Interviewer: Let's begin with the surface the binder covers. What is it like?

Designer: It is a face of a bacterial PilZ-domain protein, built from strands and the loops beside them. Its middle is greasy, with one tryptophan and several aliphatic side chains, and its edges offer exposed backbone.

Interviewer: These are the two starting chains.

Target: MIDRTAVGFINTRRANRIDWDRPVSIVSPVLVSGHSINVSATGILVSLPRDPFLQVGTRVALAIPHMDGHATLTVRGNVVRVEHSPDDVLVAINLA

Starting binder: PPETPEERLRRAARAFLIIILYRLGIPEAYEAEEGERYFKKFVEFLKKRGITDDEIDEEIIDEFIALL

The predicted pose of the binder on its target:
Amino acid sequence: MIDRTAVGFINTRRANRIDWDRPVSIVSPVLVSGHSINVSATGILVSLPRDPFLQVGTRVALAIPHMDGHATLTVRGNVVRVEHSPDDVLVAINLA
Amino acid sequence: PPETPEERLRRAARAFLIIILYRLGIPEAYEAEEGERYFKKFVEFLKKRGITDDEIDEEIIDEFIALL
Repeated sequence: MIDRTAVGFINTRRANRIDWDRPVSIVSPVLVSGHSINVSATGILVSLPRDPFLQVGTRVALAIPHMDGHATLTVRGNVVRVEHSPDDVLVAINLA
Repeated sequence: PPETPEERLRRAARAFLIIILYRLGIPEAYEAEEGERYFKKFVEFLKKRGITDDEIDEEIIDEFIALL
């Protein structure tokens, strides 16, 4: 039997994604606010309303406020992909 | 050097821990000792069930939370 992973060997980055829509801000090295789209095995995908001009490999700090605003999670990660579209800039951040 | 399977599992578990702690109402624990305890419990849960980094989904997270 052919291994399904062998059939899709060029399909990298297709880990399970859990939709997760939270307000987020990159707070280092630049301050840009947007929202999360999903979390996956590789990290978190965020949508920003404008280009943060971040290079792949850049270390970032991401602030994610609680719904009621009395707690804020700050996580650090590295930019692994930046994708521009007409409406937003998608930034994939590897959390490690 | 490329990541080992164990390293990938831990990275995935760390990423999904964000969702877990938000669902528990304690997102601030992520960078604290309490969050580290949840992280370790989650990794052990995944390993015991043979769940790989690419198999973690919302149902797996729901199961973990239900066992807490």

How does the binder sit on that face, and how far can we trust the picture?

Designer: Helix 1 does most of the work. The binder's Phe16, Ile18, Ile19 and Tyr22 pack against the strands, while Asp54, Glu55 and Ile56, in a loop, hydrogen-bond through their backbone to the target's Asn16. Every structure and outcome here is computed by a structure prediction model; no assay has measured binding. A variant replaces the running best only if it is predicted to be superior.

Interviewer: The first variant puts lysine in place of Ala12, leucine in place of Ile19, proline in place of Glu28 and glutamate in place of Asp54. What happens?

Designer: It is predicted to be very harmful, and the running best stays. The model no longer settles on a placement, so there are no new contacts to compare. Ala12 had packed on the target's Ala41, and Ile19 on Ile18, Trp20 and Val39. Lysine's charge at that small, greasy contact may be part of the trouble, but four replacements came together.

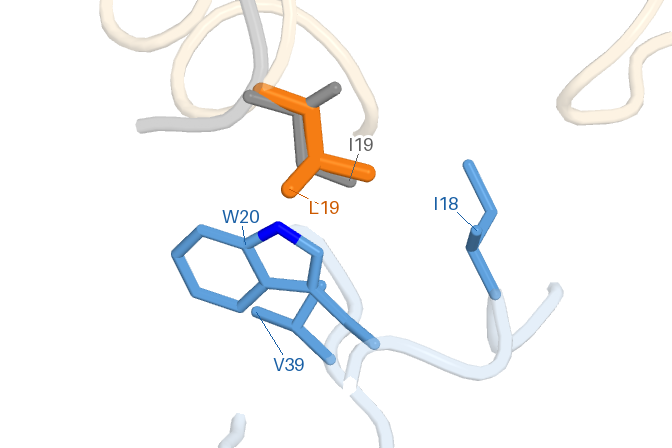
Leucine (orange) in place of Ile19 (gray), with the target's Ile18, Trp20 and Val39 in blue. Here and below, any dashes link polar atoms that lie close in one sampled model; a bond that most other predictions lack is treated as absent in the text.

Interviewer: Next, glutamate in place of Leu9, glycine in place of Tyr22, glutamine in place of Gly25 and phenylalanine in place of Tyr30?

Designer: A large predicted loss, so nothing is carried forward. The binder's position becomes uncertain. Tyr22, on helix 1, had covered the target's Trp20, Ile64, Pro65, His66 and Leu73, and its side chain had hydrogen-bonded to the backbone of Ile64. Glycine has no side chain to do either job, which probably matters, though the variant cannot isolate it.

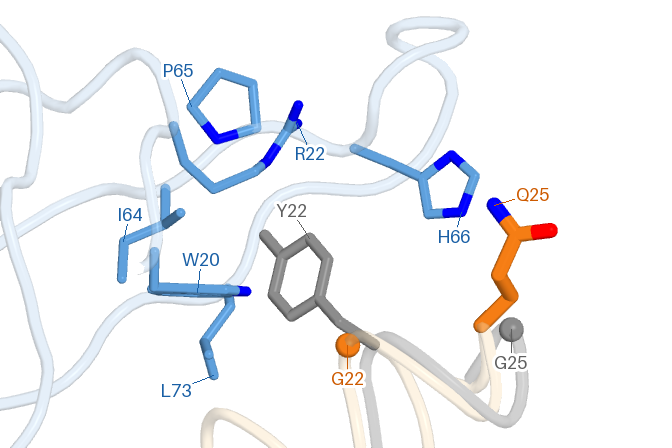
Glycine in place of Tyr22 and glutamine in place of Gly25, laid onto the earlier pose, near the target's Trp20, Ile64 and Leu73.

Interviewer: And lysine in place of Arg11 with leucine in place of Ala15, both on helix 1?

Designer: Predicted binding is weaker, and the running best is kept. Lys11 loses the packing Arg11 had on the target's Ala96. Leu15 gains plenty, packing on Ala41, Thr42, Gly43 and Leu95 where Ala15 made only light contact. More contact is not a better score here; leucine may be too bulky for the spot.

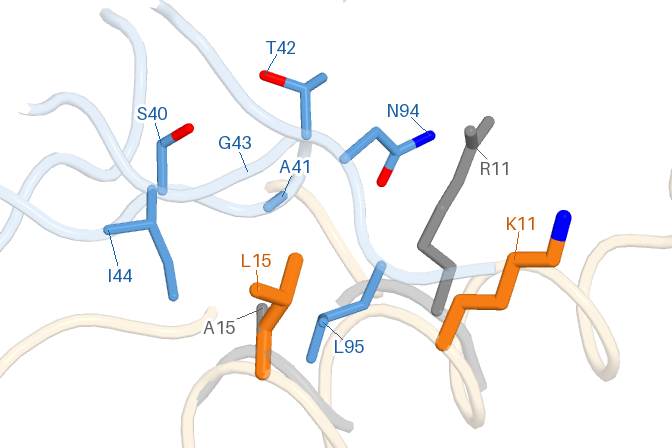
Leucine in place of Ala15 and lysine in place of Arg11, near the target's Ala41, Thr42, Gly43 and Leu95.

Interviewer: Now lysine in place of Phe16, phenylalanine in place of Ile19, methionine in place of Tyr22 and lysine in place of Glu31.

Designer: By the score this is far inferior, so it is dropped. No dependable pose comes back. Phe16 had packed on the target's Ile18, Val39, Ser40 and Ala41, and Glu31 had formed a salt bridge with Arg76. Lysine puts a charge into the first site and sets like charges facing each other at the second, a plausible cause among four changes.

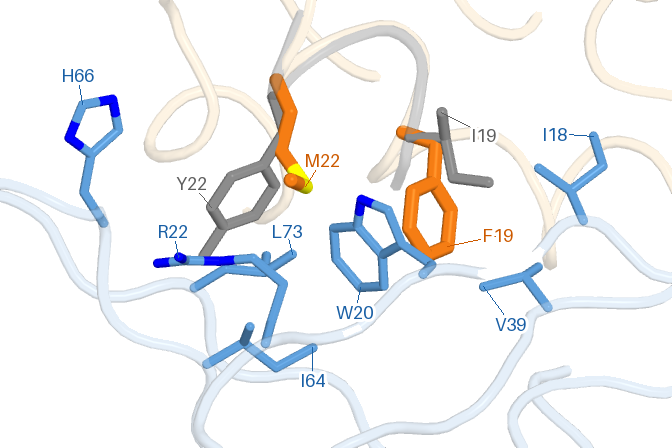
Methionine in place of Tyr22 and phenylalanine in place of Ile19, laid onto the earlier pose, near the target's Ile18, Trp20, Val39 and Ile64.

Interviewer: Then valine in place of Ala15, lysine in place of Phe16, asparagine in place of Asp54 and tryptophan in place of Asp57?

Designer: Very harmful, according to the prediction; the running best stands. Again the model finds no reliable placement. Lys16 is a likely contributor, since it brings charge to a greasy site. Nothing here tells us how Val15 would do by itself.

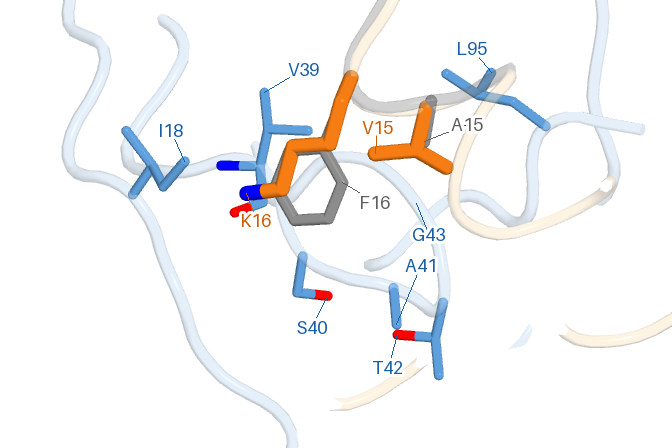
Lysine in place of Phe16 and valine in place of Ala15, laid onto the earlier pose, near the target's Ile18, Val39, Ala41 and Leu95.

Interviewer: What about glutamine in place of Arg11, lysine in place of Ala15, tryptophan in place of Asp53 and isoleucine in place of Asp57?

Designer: A predicted loss, though the pose survives, and the running best is unchanged. Lys15 packs on the target's Ala41, Thr42, Gly43 and Leu95 and hydrogen-bonds to the backbone of Leu95, while Trp53 adds packing on Ala41. Gln11, however, gives up Ala96 and only grazes Ala41. As with Leu15, a long side chain at position 15 gains contacts without a better score.

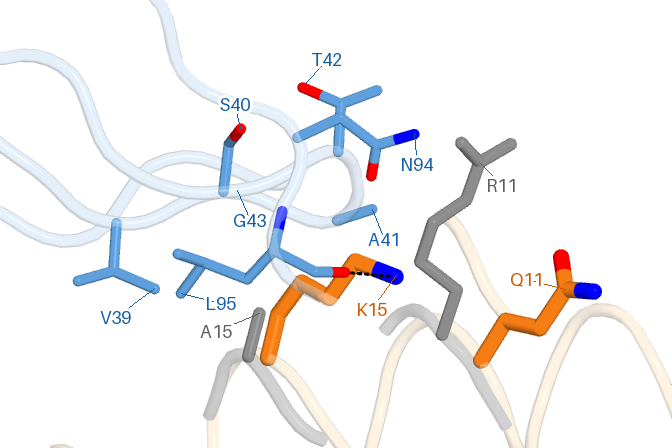
Lysine in place of Ala15 and glutamine in place of Arg11, near the target's Ala41, Thr42, Gly43 and Leu95.

Interviewer: Next come tryptophan in place of Ile18, phenylalanine in place of Ile19, aspartate in place of Tyr22 and serine in place of Ile56.

Designer: Predicted binding is much weaker, so the variant is set aside. The pose is lost. Ile18 had packed on the target's Trp20 and Leu95, beside the broad patch under Tyr22. A small, charged aspartate suits that patch poorly, I would infer, but the other three changes share the blame.

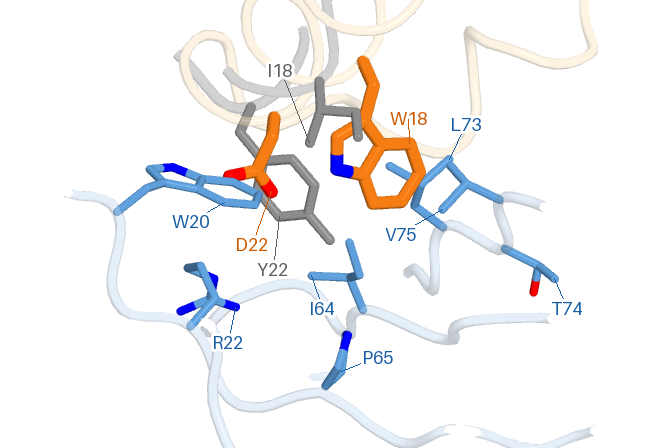
Aspartate in place of Tyr22 and tryptophan in place of Ile18, laid onto the earlier pose, near the target's Trp20, Ile64, Leu73 and Val75.

Interviewer: Now just two, both in loops: phenylalanine in place of Tyr30 and asparagine in place of Ile56?

Designer: Harmful by a wide margin in the prediction, and not kept. Phe30 still packs on the target's Val75 but no longer on Leu73. At position 56 the backbone hydrogen bond to Asn16 disappears, and Phe16 loses its packing on Ala41. These losses point the same way as the score, without showing which replacement matters more.

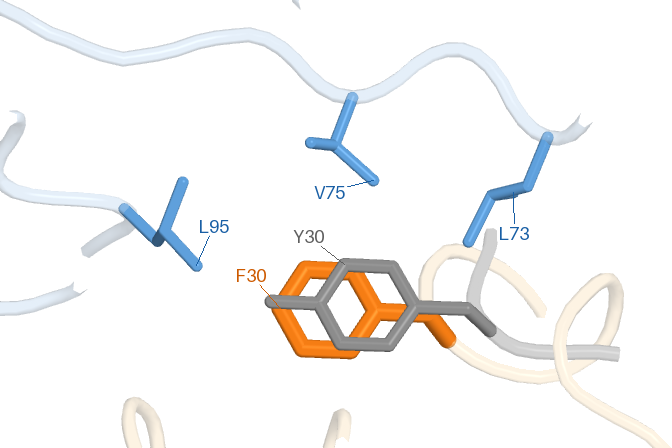
Phenylalanine in place of Tyr30, near the target's Leu73, Val75 and Leu95.

Interviewer: Arginine in place of Ile18, tyrosine in place of Pro27, glycine in place of Glu31 and arginine in place of Glu58?

Designer: Far inferior by the score; the running best remains. The model cannot place this binder with any certainty. Arg18 swaps a greasy contact for a charged one, and Gly31 cannot make the salt bridge to the target's Arg76. Either could hurt, and they are not separated.

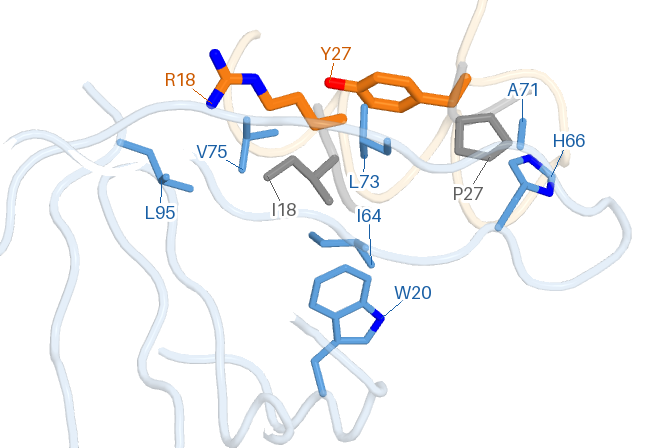
Arginine in place of Ile18 and tyrosine in place of Pro27, near the target's Trp20, His66, Leu73 and Leu95.

Interviewer: Back to the loop, with glutamine in place of Glu55 and methionine in place of Ile56.

Designer: The pair is predicted to be harmful, and the running best holds. Met56 keeps its backbone hydrogen bond to the target's Asn16, but Gln55 loses its own and merely touches that residue. The lost bond fits the weaker score; why a side-chain change disturbs a backbone contact is not clear.

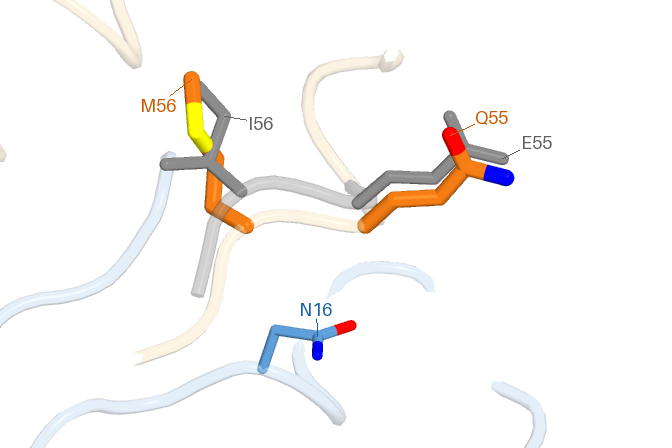
Methionine in place of Ile56 and glutamine in place of Glu55, near the target's Asn16.

Interviewer: How about methionine in place of Ala12, methionine in place of Glu28, glutamate in place of Asp54 and aspartate in place of Glu58?

Designer: Another predicted loss, so it goes no further. Met12 still packs on the target's Ala41 and Glu54 keeps the backbone bond to Asn16. Elsewhere contacts are traded: Ile18 gains Val39 and Ile64, but Phe16 loses Ala41, Pro27 loses His66 and Tyr30 loses Leu73. Methionine's size at position 12 may push the helix slightly, though that is a guess.

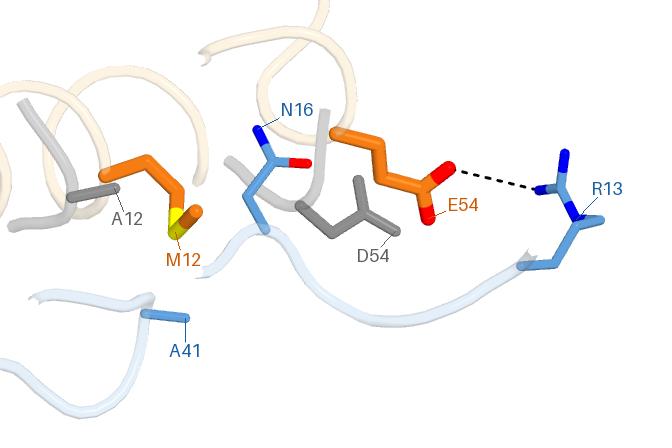
Glutamate in place of Asp54 and methionine in place of Ala12, near the target's Asn16 and Ala41.

Interviewer: And valine in place of Ala12 with alanine in place of Gly25?

Designer: Harmless, by the prediction: the score hardly moves, and the running best is retained. Val12 packs on the target's Ala15 and Ala41, and Ala25 reaches His66. Against that, Phe16 loses Ala41, Pro27 loses His66 and Ile61 loses Ile18. Gains and losses seem to balance.

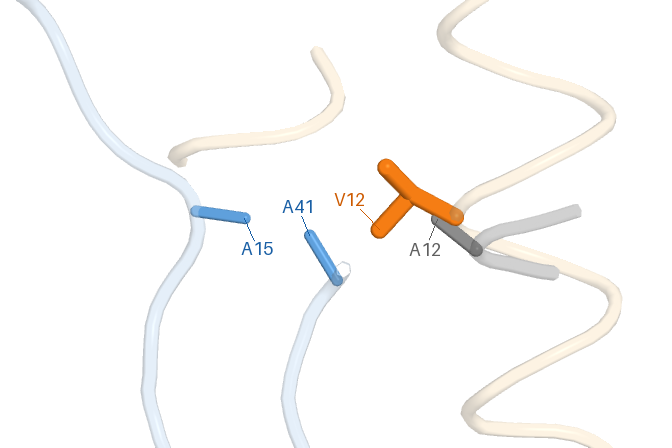
Valine in place of Ala12, near the target's Ala15 and Ala41.

Interviewer: Next, threonine in place of Ala15 and tyrosine in place of Phe16.

Designer: This pair is predicted to be helpful, and it becomes the running best. Thr15's side chain hydrogen-bonds to the backbone of the target's Ala41 and packs on Ala41 and Gly43. Tyr16 keeps all the packing of Phe16 and adds side-chain hydrogen bonds to the backbone of Asn16 and Ala41. Polar groups meeting exposed backbone probably help, but the two are not tested apart.

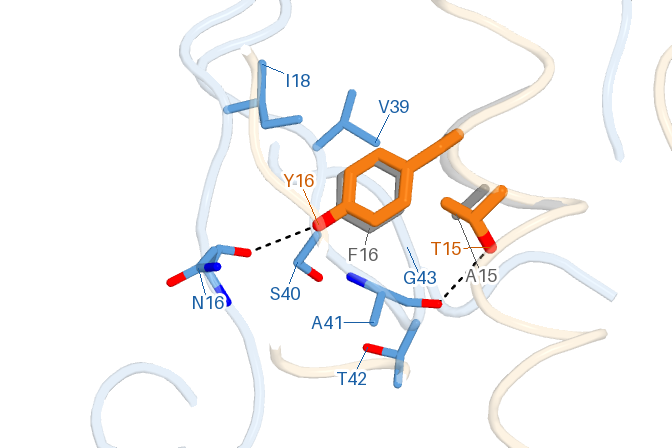
Tyrosine in place of Phe16 and threonine in place of Ala15, near the target's Asn16, Ile18, Val39 and Ala41.

Interviewer: On that new design, aspartate in place of Ile18 and methionine in place of Tyr22?

Designer: A large predicted loss; the design with Thr15 and Tyr16 stays. The placement falls apart. Ile18 had packed on the target's Trp20 and Leu73, where a charged aspartate is a poor match, and methionine cannot replace the hydrogen bonds Tyr22 made to the backbone of Ile64 and Pro65.

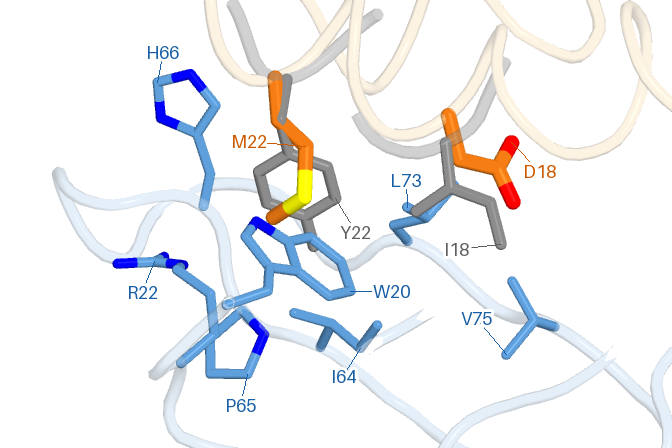
Methionine in place of Tyr22 and aspartate in place of Ile18, near the target's Trp20, Ile64, Pro65 and Leu73.

Interviewer: Methionine in place of Pro27, together with valine in place of Tyr30?

Designer: Predicted binding is about level, so the running best is not replaced. Met27 spreads from the target's His66 onto Ala71, Thr72 and Leu73. Val30 still packs on Leu73 and Val75, and its backbone pairs with that of Thr74. Meanwhile, Thr15 loses both its hydrogen bond and its packing on Ala41, which may cancel the gains.

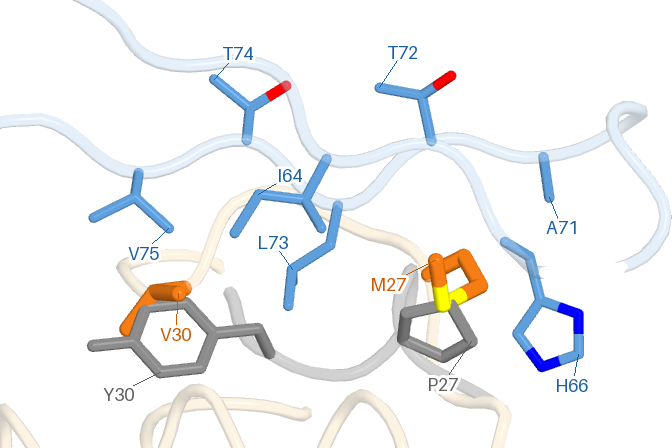
Methionine in place of Pro27 and valine in place of Tyr30, near the target's His66, Leu73, Thr74 and Val75.

Interviewer: Then lysine in place of Tyr30 and tyrosine in place of Ile56.

Designer: Much weaker in the prediction, and discarded. Lys30 has no lasting contact with the target, whereas Tyr30 packed on Leu73 and Val75. Tyr22 also loses its hydrogen bonds to the backbone of Ile64 and Pro65. Tyr56 keeps its backbone bond to Asn16, so the damage more likely starts with the charged lysine at a greasy site.

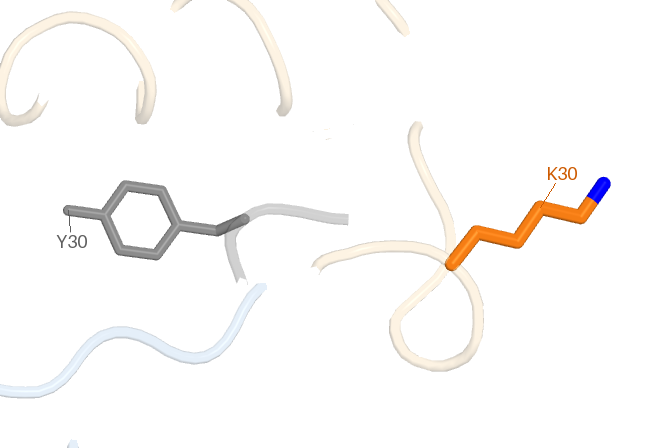
Lysine in place of Tyr30, with the old binder laid onto the new pose; no target residue is close enough to be drawn.

Interviewer: Now valine in place of Thr15, glutamate in place of Arg23, arginine in place of Lys40 and threonine in place of Ile60?

Designer: A predicted gain, and the new running best. Val15 gives up Thr15's hydrogen bond but packs on the target's Ala41, Thr42 and Leu95, a reasonable trade for a small greasy side chain. Arg11 also packs on Ala96. The other three positions do not touch the target before or after, so the contacts cannot say what they add.

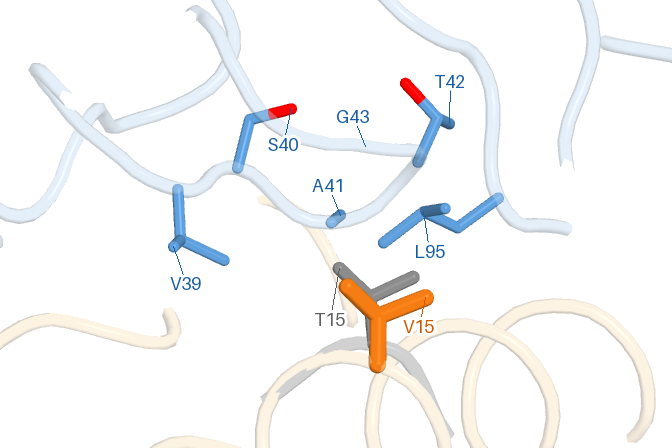
Valine in place of Thr15, near the target's Ala41, Thr42, Gly43 and Leu95.

Interviewer: Finally, leucine in place of Ile18, arginine in place of Tyr22, alanine in place of Asp54 and lysine in place of Glu58.

Designer: Far inferior by the score, so the running best stands. Arg22 sits close to the target's own Arg22, like charge near like charge, and keeps only Trp20 from the old patch while adding Met67. Leu18 touches its neighbours lightly. Ala54 keeps the backbone bond to Asn16 and Lys58 still packs on Ile18, so the first two replacements look the likelier cause.

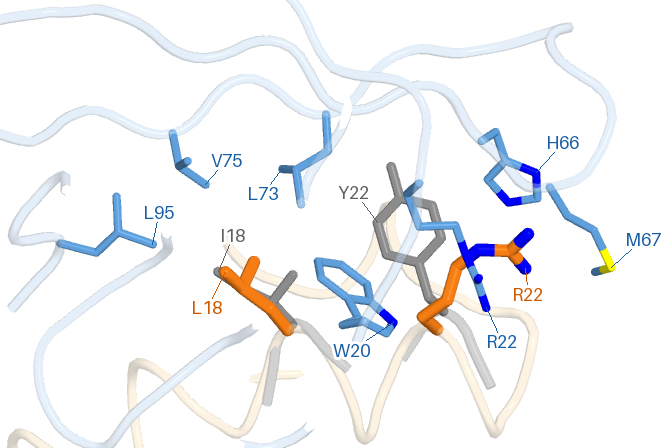
Arginine in place of Tyr22 and leucine in place of Ile18, near the target's Trp20, Arg22, Met67 and Leu73.

Interviewer: So which design comes out on top?

Designer: The one with Val15, Tyr16, Glu23, Arg40 and Thr60. Its predicted binding is far stronger than the starting design's, and its modelled interface is confident.

Final binder: PPETPEERLRRAARVYLIIILYELGIPEAYEAEEGERYFRKFVEFLKKRGITDDEIDEETIDEFIALL

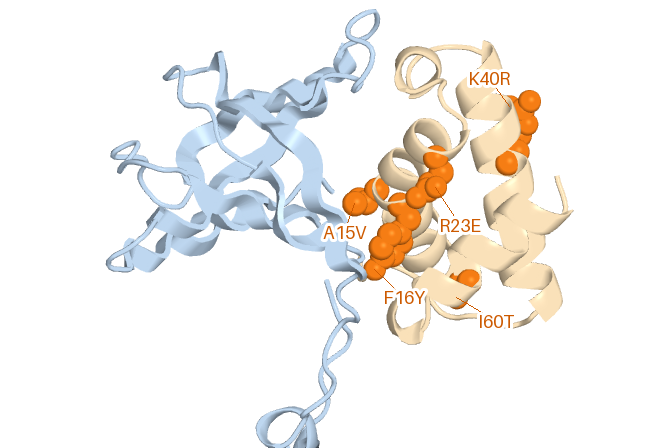
The whole final complex, target pale blue and binder pale orange, with the side chains that differ from the start as orange spheres.

Interviewer: What does this target want from a binder?

Designer: The predictions favor a greasy helix with a few well-placed polar groups. Ile18 and Ile19 cover the target's Trp20 and its neighbours; no replacement at either is predicted to help, though all came in company. Tyr22 looks central: glycine, methionine, aspartate and arginine all appear in variants with large losses, and none offers both its aromatic ring and its hydrogen bond.

At position 16, an aromatic side chain suits the strand, and tyrosine, which can also bond to backbone, is in the best design. Lysine there appears only in failures. Position 15 seems to want something small, valine or threonine, rather than leucine or lysine. Position 12 tolerates alanine or valine. Arg11 is worth keeping, since lysine and glutamine both lose Ala96.

In the loops, position 30 should stay on Leu73 and Val75, as tyrosine or valine does. Around Asn16, the backbone of residues 54 to 56 matters most, so side chains that disturb it, as asparagine at 56 seems to, are best avoided.

Above all, avoid charge in the greasy centre, and don't count contacts as success: Leu15 and Lys15 gain several in variants that score worse. Most replacements were tried in groups, so these are leanings, and whether any of these designs really binds is unknown.